The target is a bacterial DNA-binding transcriptional regulator of the MarR family. The site combines a nonpolar patch of leucine, isoleucine, proline and tryptophan with several arginines, and the binder is an 83-residue helical minibinder.

Target sequence: MASRRAGPKREDKPSARASQAAGPAHRAAWSALASAHAAVVCALERAFAGASLPPLGWYEVLQALARAPEGSLRPRELVEHVNLSKSGLTRLLDRLEQAGLVERRRCPKDRRGYHVLLTAEGRRIYQRMRPLHDRTVREHLGAALDEQQASELAALLRKLAAGQRERAA

Starting binder: MEELIKKIANFIIVLNADVADGKEAEAGKMWKERLKKEGITPKEGFEIFKRALELVKKDPDYPKNEKNYEELKEIVKKIAEEE

Predicted complex (target, then binder):
Amino acid sequence: MASRRAGPKREDKPSARASQAAGPAHRAAWSALASAHAAVVCALERAFAGASLPPLGWYEVLQALARAPEGSLRPRELVEHVNLSKSGLTRLLDRLEQAGLVERRRCPKDRRGYHVLLTAEGRRIYQRMRPLHDRTVREHLGAALDEQQASELAALLRKLAAGQRERAA
Amino acid sequence: MEELIKKIANFIIVLNADVADGKEAEAGKMWKERLKKEGITPKEGFEIFKRALELVKKDPDYPKNEKNYEELKEIVKKIAEEE
Repeated sequence: MASRRAGPKREDKPSARASQAAGPAHRAAWSALASAHAAVVCALERAFAGASLPPLGWYEVLQALARAPEGSLRPRELVEHVNLSKSGLTRLLDRLEQAGLVERRRCPKDRRGYHVLLTAEGRRIYQRMRPLHDRTVREHLGAALDEQQASELAALLRKLAAGQRERAA
Repeated sequence: MEELIKKIANFIIVLNADVADGKEAEAGKMWKERLKKEGITPKEGFEIFKRALELVKKDPDYPKNEKNYEELKEIVKKIAEEE
């Protein structure tokens, strides 16, 4: 007869590890979030293509630069605003520069770095794309959610994004 | 040459947006400015434009609005003919 038979739960129990990883509701929420994002992206790409405007990825870089306080960002900062790998962003920046929408300028005080700047033409294209982008997002979400539901969703998503940042710190 | 054709292909995407918006004069101005920046004549530009347009039409990421591209092609052609 041993306390072994009534032994307490150990740190290596599989159910404890499974509950820490993700539950069914968390996986469902993640799947729904991914699907909803893909649907909105698809709607945006169709809207831009229908208006003969550049693809969403171009818009995302232009938007990040237009919102930057000095009208410029380093590639490291830019990669945080787009859903691309570092190499994918480099290829996109090459295309944007070839189109005349951005420039790369070396930092005088940082001999290895450069900033990406929005050109006047890049700002013009951004300003043409932004109303269509904002309208498309508003209409897509508004077809499914009323204002109260959209506000609740935004609050939940901000909570999720903030938690991710705190864990990385 | 191939690098210039790729540059112009990406630039065509921007010009196409202007044509779709009914801003043909703006597209023509931008084209002329780009020719000066690249150091090419309007006639050279038209030949490069035609090759670049083929790249744009094959690119799955770009709009398939052939009427707008044909309108842009006529603008570029007229500019080449003015010289």

The binder's first helix lies against target P54, W58, L101 and I125, reaching R95 and Q98 on one side and R124 and R128 on the other. All structures and binding outcomes here are computed, and none has been measured. Each trial mutates the template, meaning the best design so far, and is compared with it.

## Trial 1: positions 10 and 62

What happens with N10V in helix 1 and Y62K in a loop?

Prediction: The pair is harmful, and no reliable binding pose emerges. Binder N10 hydrogen-bonds to target R95 and Q98, which valine's side chain cannot do. Y62 has no steady contact, but lysine adds positive charge near an arginine-rich site, so either mutation could be responsible.

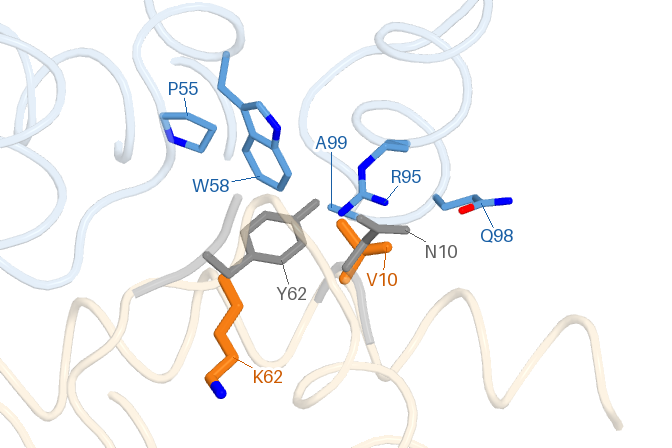
N10V and Y62K near target W58, R95 and Q98, with old side chains gray, new ones orange and target residues blue. These views use one predicted model apiece and draw its polar contacts as dashes; a bond that most other predictions lack is treated as absent in the text.

## Trial 2: positions 3 and 18

How do E3N and D18E, both in helix 1, fare?

Prediction: They are harmless but bring no gain, so the template stands. Glutamate keeps aspartate's salt bridges to target R124 and R128, along with its proximity to the like-charged E121. Binder N3 grazes target Q98, while binder V14 loses its packing against target I125.

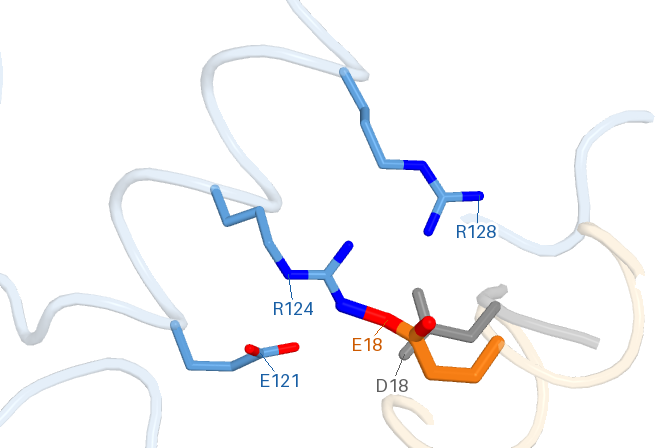
D18E with target E121, R124 and R128.

## Trial 3: positions 18 and 26

What about D18I in helix 1 with E26L in helix 2?

Prediction: The pair is helpful and gives a new template. Isoleucine trades two salt bridges for light contact with target R124, I125 and R128, but removes the negative charge beside target E121. Leucine packs against R124, which glutamate only brushed. Relieved repulsion and added packing are both plausible causes.

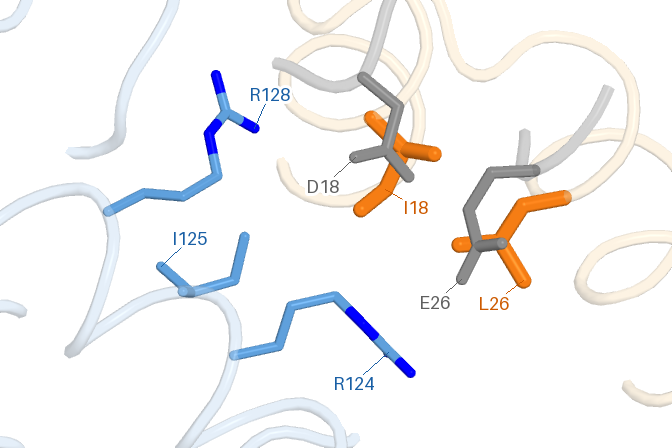
D18I and E26L with target R124, I125 and R128.

## Trial 4: positions 11, 14, 16 and 26

What follows from F11L, V14E and N16Q in helix 1, plus L26I in helix 2?

Prediction: The set is very harmful, leaving no dependable pose. Binder V14 nestles against target A99, L101 and I125, a poor environment for a charge. That makes V14E the likeliest cause, although F11's packing on target A99 and L26's on target R124 may also suffer.

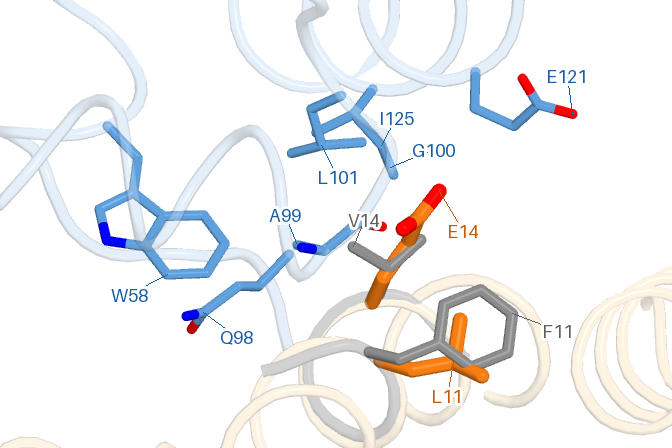
V14E and F11L overlaid on the template's pose, with target A99, L101 and I125.

## Trial 5: positions 20 and 34

What do A20E in helix 1 and R34Y in helix 2 do?

Prediction: Together they are strongly harmful, and the binder cannot be placed with confidence. Binder A20 skims target A51 and S52, where glutamate may not fit. Binder R34 hydrogen-bonds to the backbone of target Q98, a bond tyrosine may be unable to reproduce.

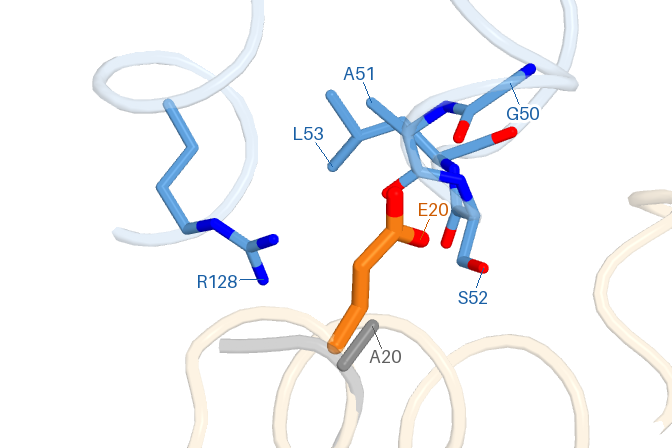
A20E overlaid on the template's pose, with target A51, S52 and L53.

## Trial 6: position 23

What if the loop after helix 1 takes K23D?

Prediction: The charge reversal is harmless, with no real change, and is not kept. Neither lysine nor aspartate holds a steady target contact here.

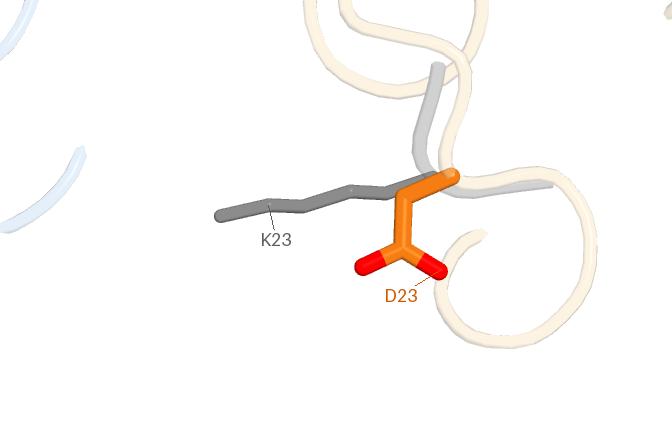
K23D, with no target residue close enough to draw.

## Trial 7: positions 7, 17, 62 and 65

How does the binder take K7H and A17L in helix 1, with Y62E and N65W in a loop?

Prediction: The combination is very harmful, and the pose becomes uncertain. In the template, K7 rests on target Q98, A17's backbone hydrogen-bonds to target R128, and Y62 and N65 brush target R95 and S52 respectively. Bulky leucine and tryptophan may crowd the interface, but no mutation is isolated.

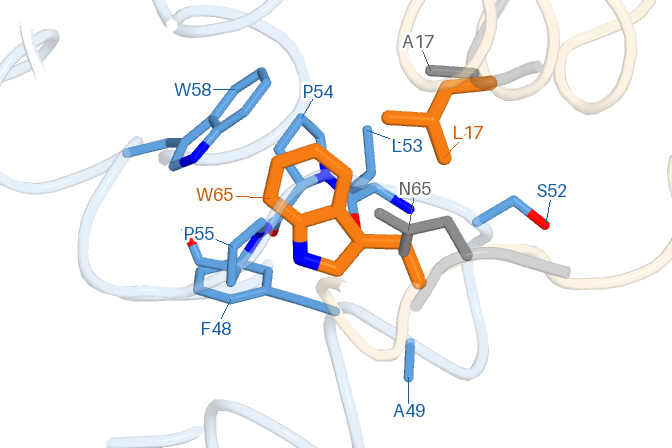
N65W and A17L overlaid on the template's pose, with target A49, S52, L53 and P54.

## Trial 8: position 17

What does A17G do by itself in helix 1?

Prediction: Removing one methyl group is severely harmful, with no convincing pose left. Glycine could still make the backbone hydrogen bond to target R128, so that contact does not explain the loss. Alanine probably fills a small space and steadies the helix.

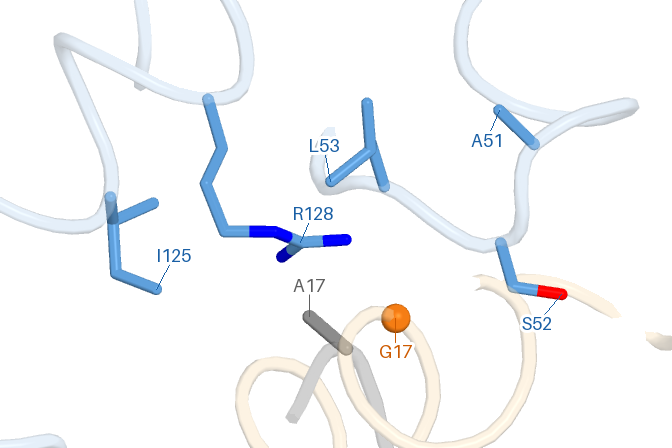
A17G with target L53, I125 and R128.

## Trial 9: positions 16 and 67

Where do N16S in helix 1 and K67Q in helix 4 lead?

Prediction: These mutations are harmful. Serine grazes target S52 just as asparagine does, position 67 has no steady contact either way, and binder P63 gains packing on S52. The contacts do not account for the decline.

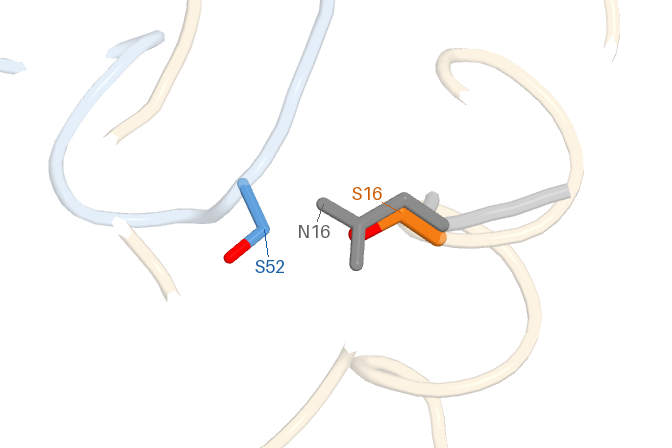
N16S with target S52.

## Trial 10: positions 6, 11, 21 and 65

What comes of K6R, F11G and D21K in helix 1, with N65V in a loop?

Prediction: The result is very harmful, with no trustworthy pose. Binder D21 forms a salt bridge with target R128, which lysine would repel. Glycine also removes the ring that packs on target A99. Both changes look costlier than those at the lightly touching K6 and N65.

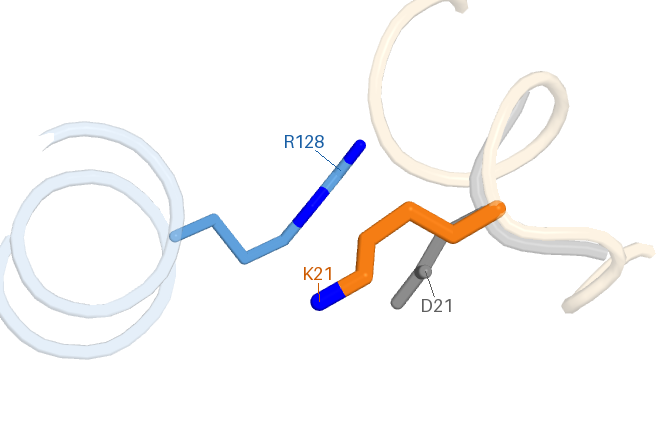
D21K overlaid on the template's pose, with target R128.

## Trial 11: positions 21 and 65

What about D21L in helix 1 and N65D in a loop?

Prediction: This pair is strongly harmful, and no clear pose forms. Leucine, like lysine, cannot keep the salt bridge to target R128, suggesting that the acid matters. However, binder N65, beside target S52, changes in both trials too.

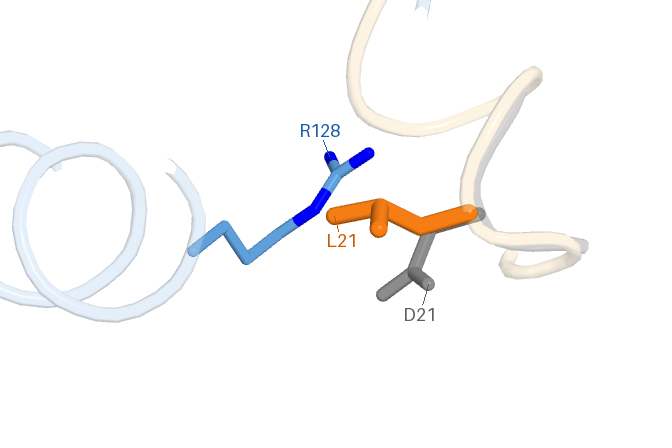
D21L overlaid on the template's pose, with target R128.

## Trial 12: positions 14, 16, 34 and 63

How do V14F and N16E in helix 1, R34S in helix 2 and P63M in a loop fare?

Prediction: They are very harmful, leaving the placement unresolved. Phenylalanine may overfill valine's space against target L101 and I125, and serine is probably too short to reach the backbone of target Q98. The four effects cannot be separated.

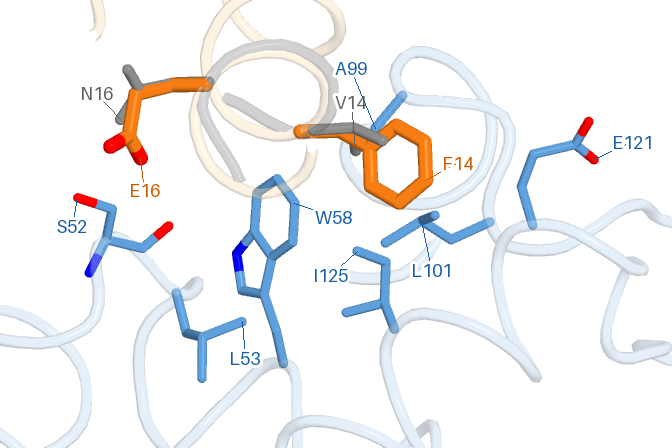
V14F and N16E overlaid on the template's pose, with target S52, L101 and I125.

## Trial 13: positions 17 and 34

What happens with A17N in helix 1 and R34A in helix 2?

Prediction: The two are severely harmful, yielding no reliable pose. Alanine cannot make arginine's side-chain hydrogen bond to target Q98. Glycine, leucine and asparagine at binder position 17 all appear in poorer designs, consistent with a snug fit for alanine.

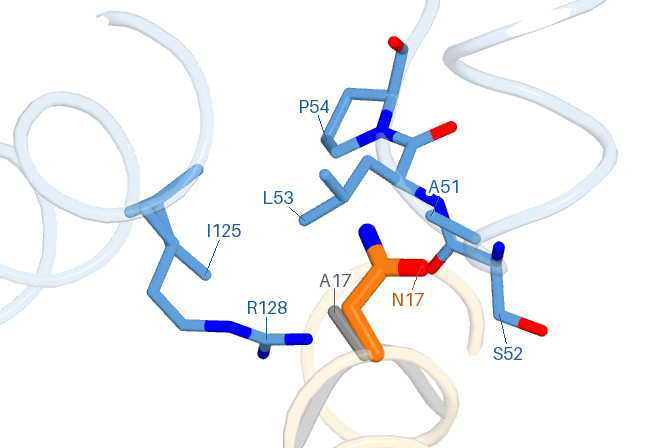
A17N overlaid on the template's pose, with target L53, I125 and R128.

## Trial 14: positions 63 and 68

What follows from P63E in a loop and N68T in helix 4?

Prediction: The pair is very harmful, and the pose is in doubt. Binder P63 has no steady contact and N68 only brushes target S52, so contacts explain little. Proline may help hold the loop's shape.

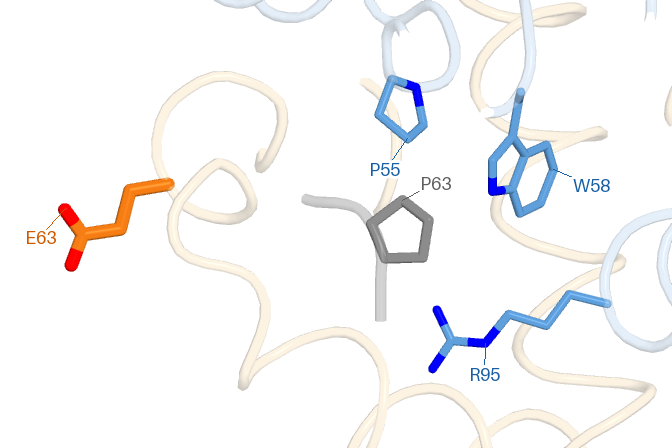
P63E overlaid on the template's pose, with target P55, W58 and R95.

## Trial 15: positions 5, 23, 25 and 26

What do I5L in helix 1, K23D in a loop, and A25K and L26E in helix 2 do?

Prediction: The set is helpful and becomes the template. Binder D23 now forms a salt bridge with target R128, and the restored E26 replaces leucine's packing with one to target R124. Binder I18 gains packing on R128, while L5 and K25 make no steady contact. The two acids plausibly drive the gain, though K23D alone did nothing in trial 6.

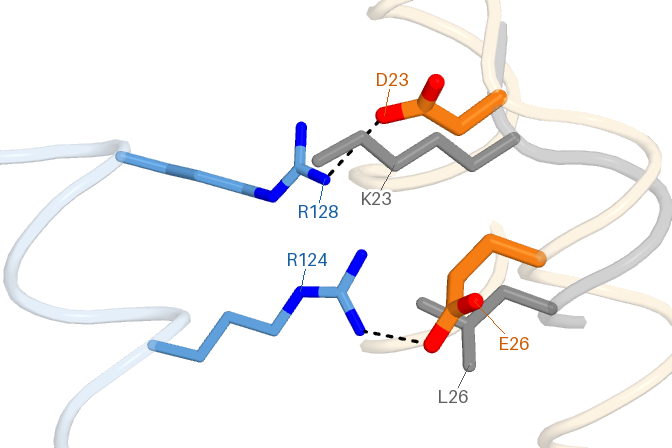
L26E and K23D with target R124 and R128.

## Trial 16: position 10

What does N10Y do by itself in helix 1?

Prediction: It is strongly harmful. Tyrosine packs against target W58, R95, Q98 and A99 but loses asparagine's hydrogen bonds to R95 and Q98. Binder D59 and Y62 also lose their hold on R95, although binder E3 gains a hydrogen bond to Q98. Together with trial 1, this suggests that the small amide anchors a polar network.

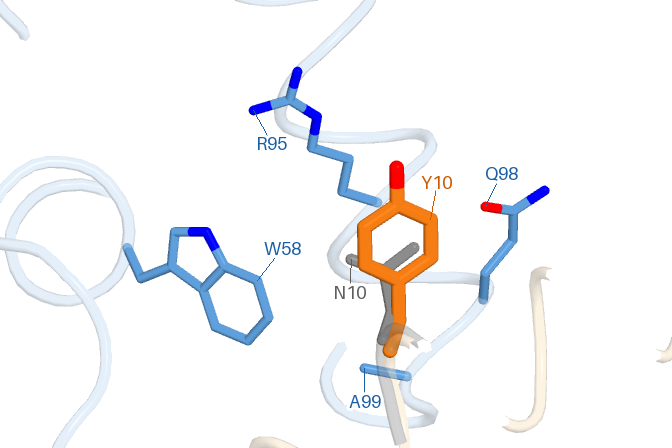
N10Y with target W58, R95, Q98 and A99.

## Trial 17: position 38

What about E38L in helix 2?

Prediction: The mutation is helpful and is kept. Neither side chain makes steady contact with the target, so the interface offers no explanation. Leucine might stabilize the binder's own fold.

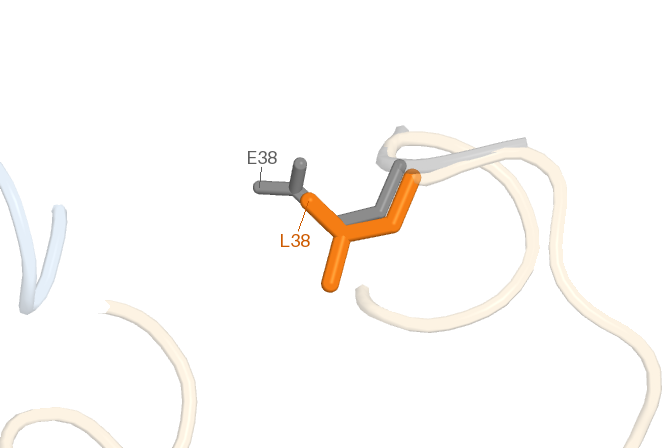
E38L, with no target residue close enough to draw.

## What the predictions favor

The best design comes from trial 17 and carries I5L, D18I, K23D, A25K and E38L. It is predicted to bind far better than the starting binder, with a confidently modelled interface.

Final binder: MEELLKKIANFIIVLNAIVADGDEKEAGKMWKERLKKLGITPKEGFEIFKRALELVKKDPDYPKNEKNYEELKEIVKKIAEEE

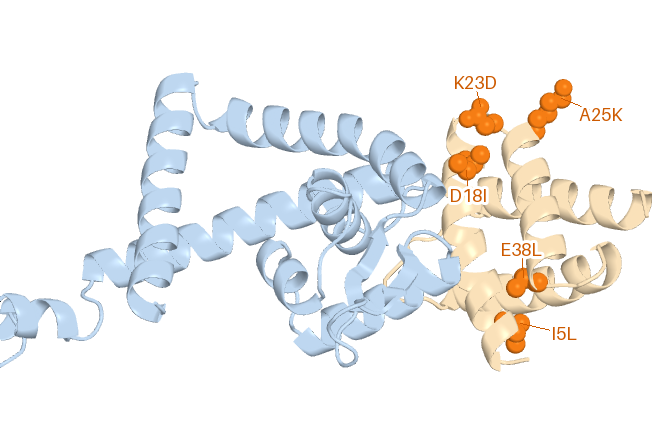
The final complex, with the target pale blue, the binder pale orange and side chains that differ from the start shown as orange spheres.

The predictions favor a closely fitted nonpolar face on helix 1. Binder I13 meets target P54 and W58, V14 meets L101 and I125, A17 meets L53, and I18 meets R128. Beside it, binder N10 hydrogen-bonds to target R95 and Q98, and binder R34 to Q98's backbone.

Around that face, they favor acids paired with the target's arginines: binder D21 and D23 with R128, E26 with R124, D59 with R95, and D61 with R91 and R95. Binder P63 rests on target A49, while the amides of N65 and N68 bond to target S52.

The clearest things to avoid are glycine at binder position 17 and tyrosine at 10, each tested alone. Combined mutations also argue against charge or bulk at 14, larger residues at 17, an acid at 18 beside target E121, and replacing D21, R34 or P63.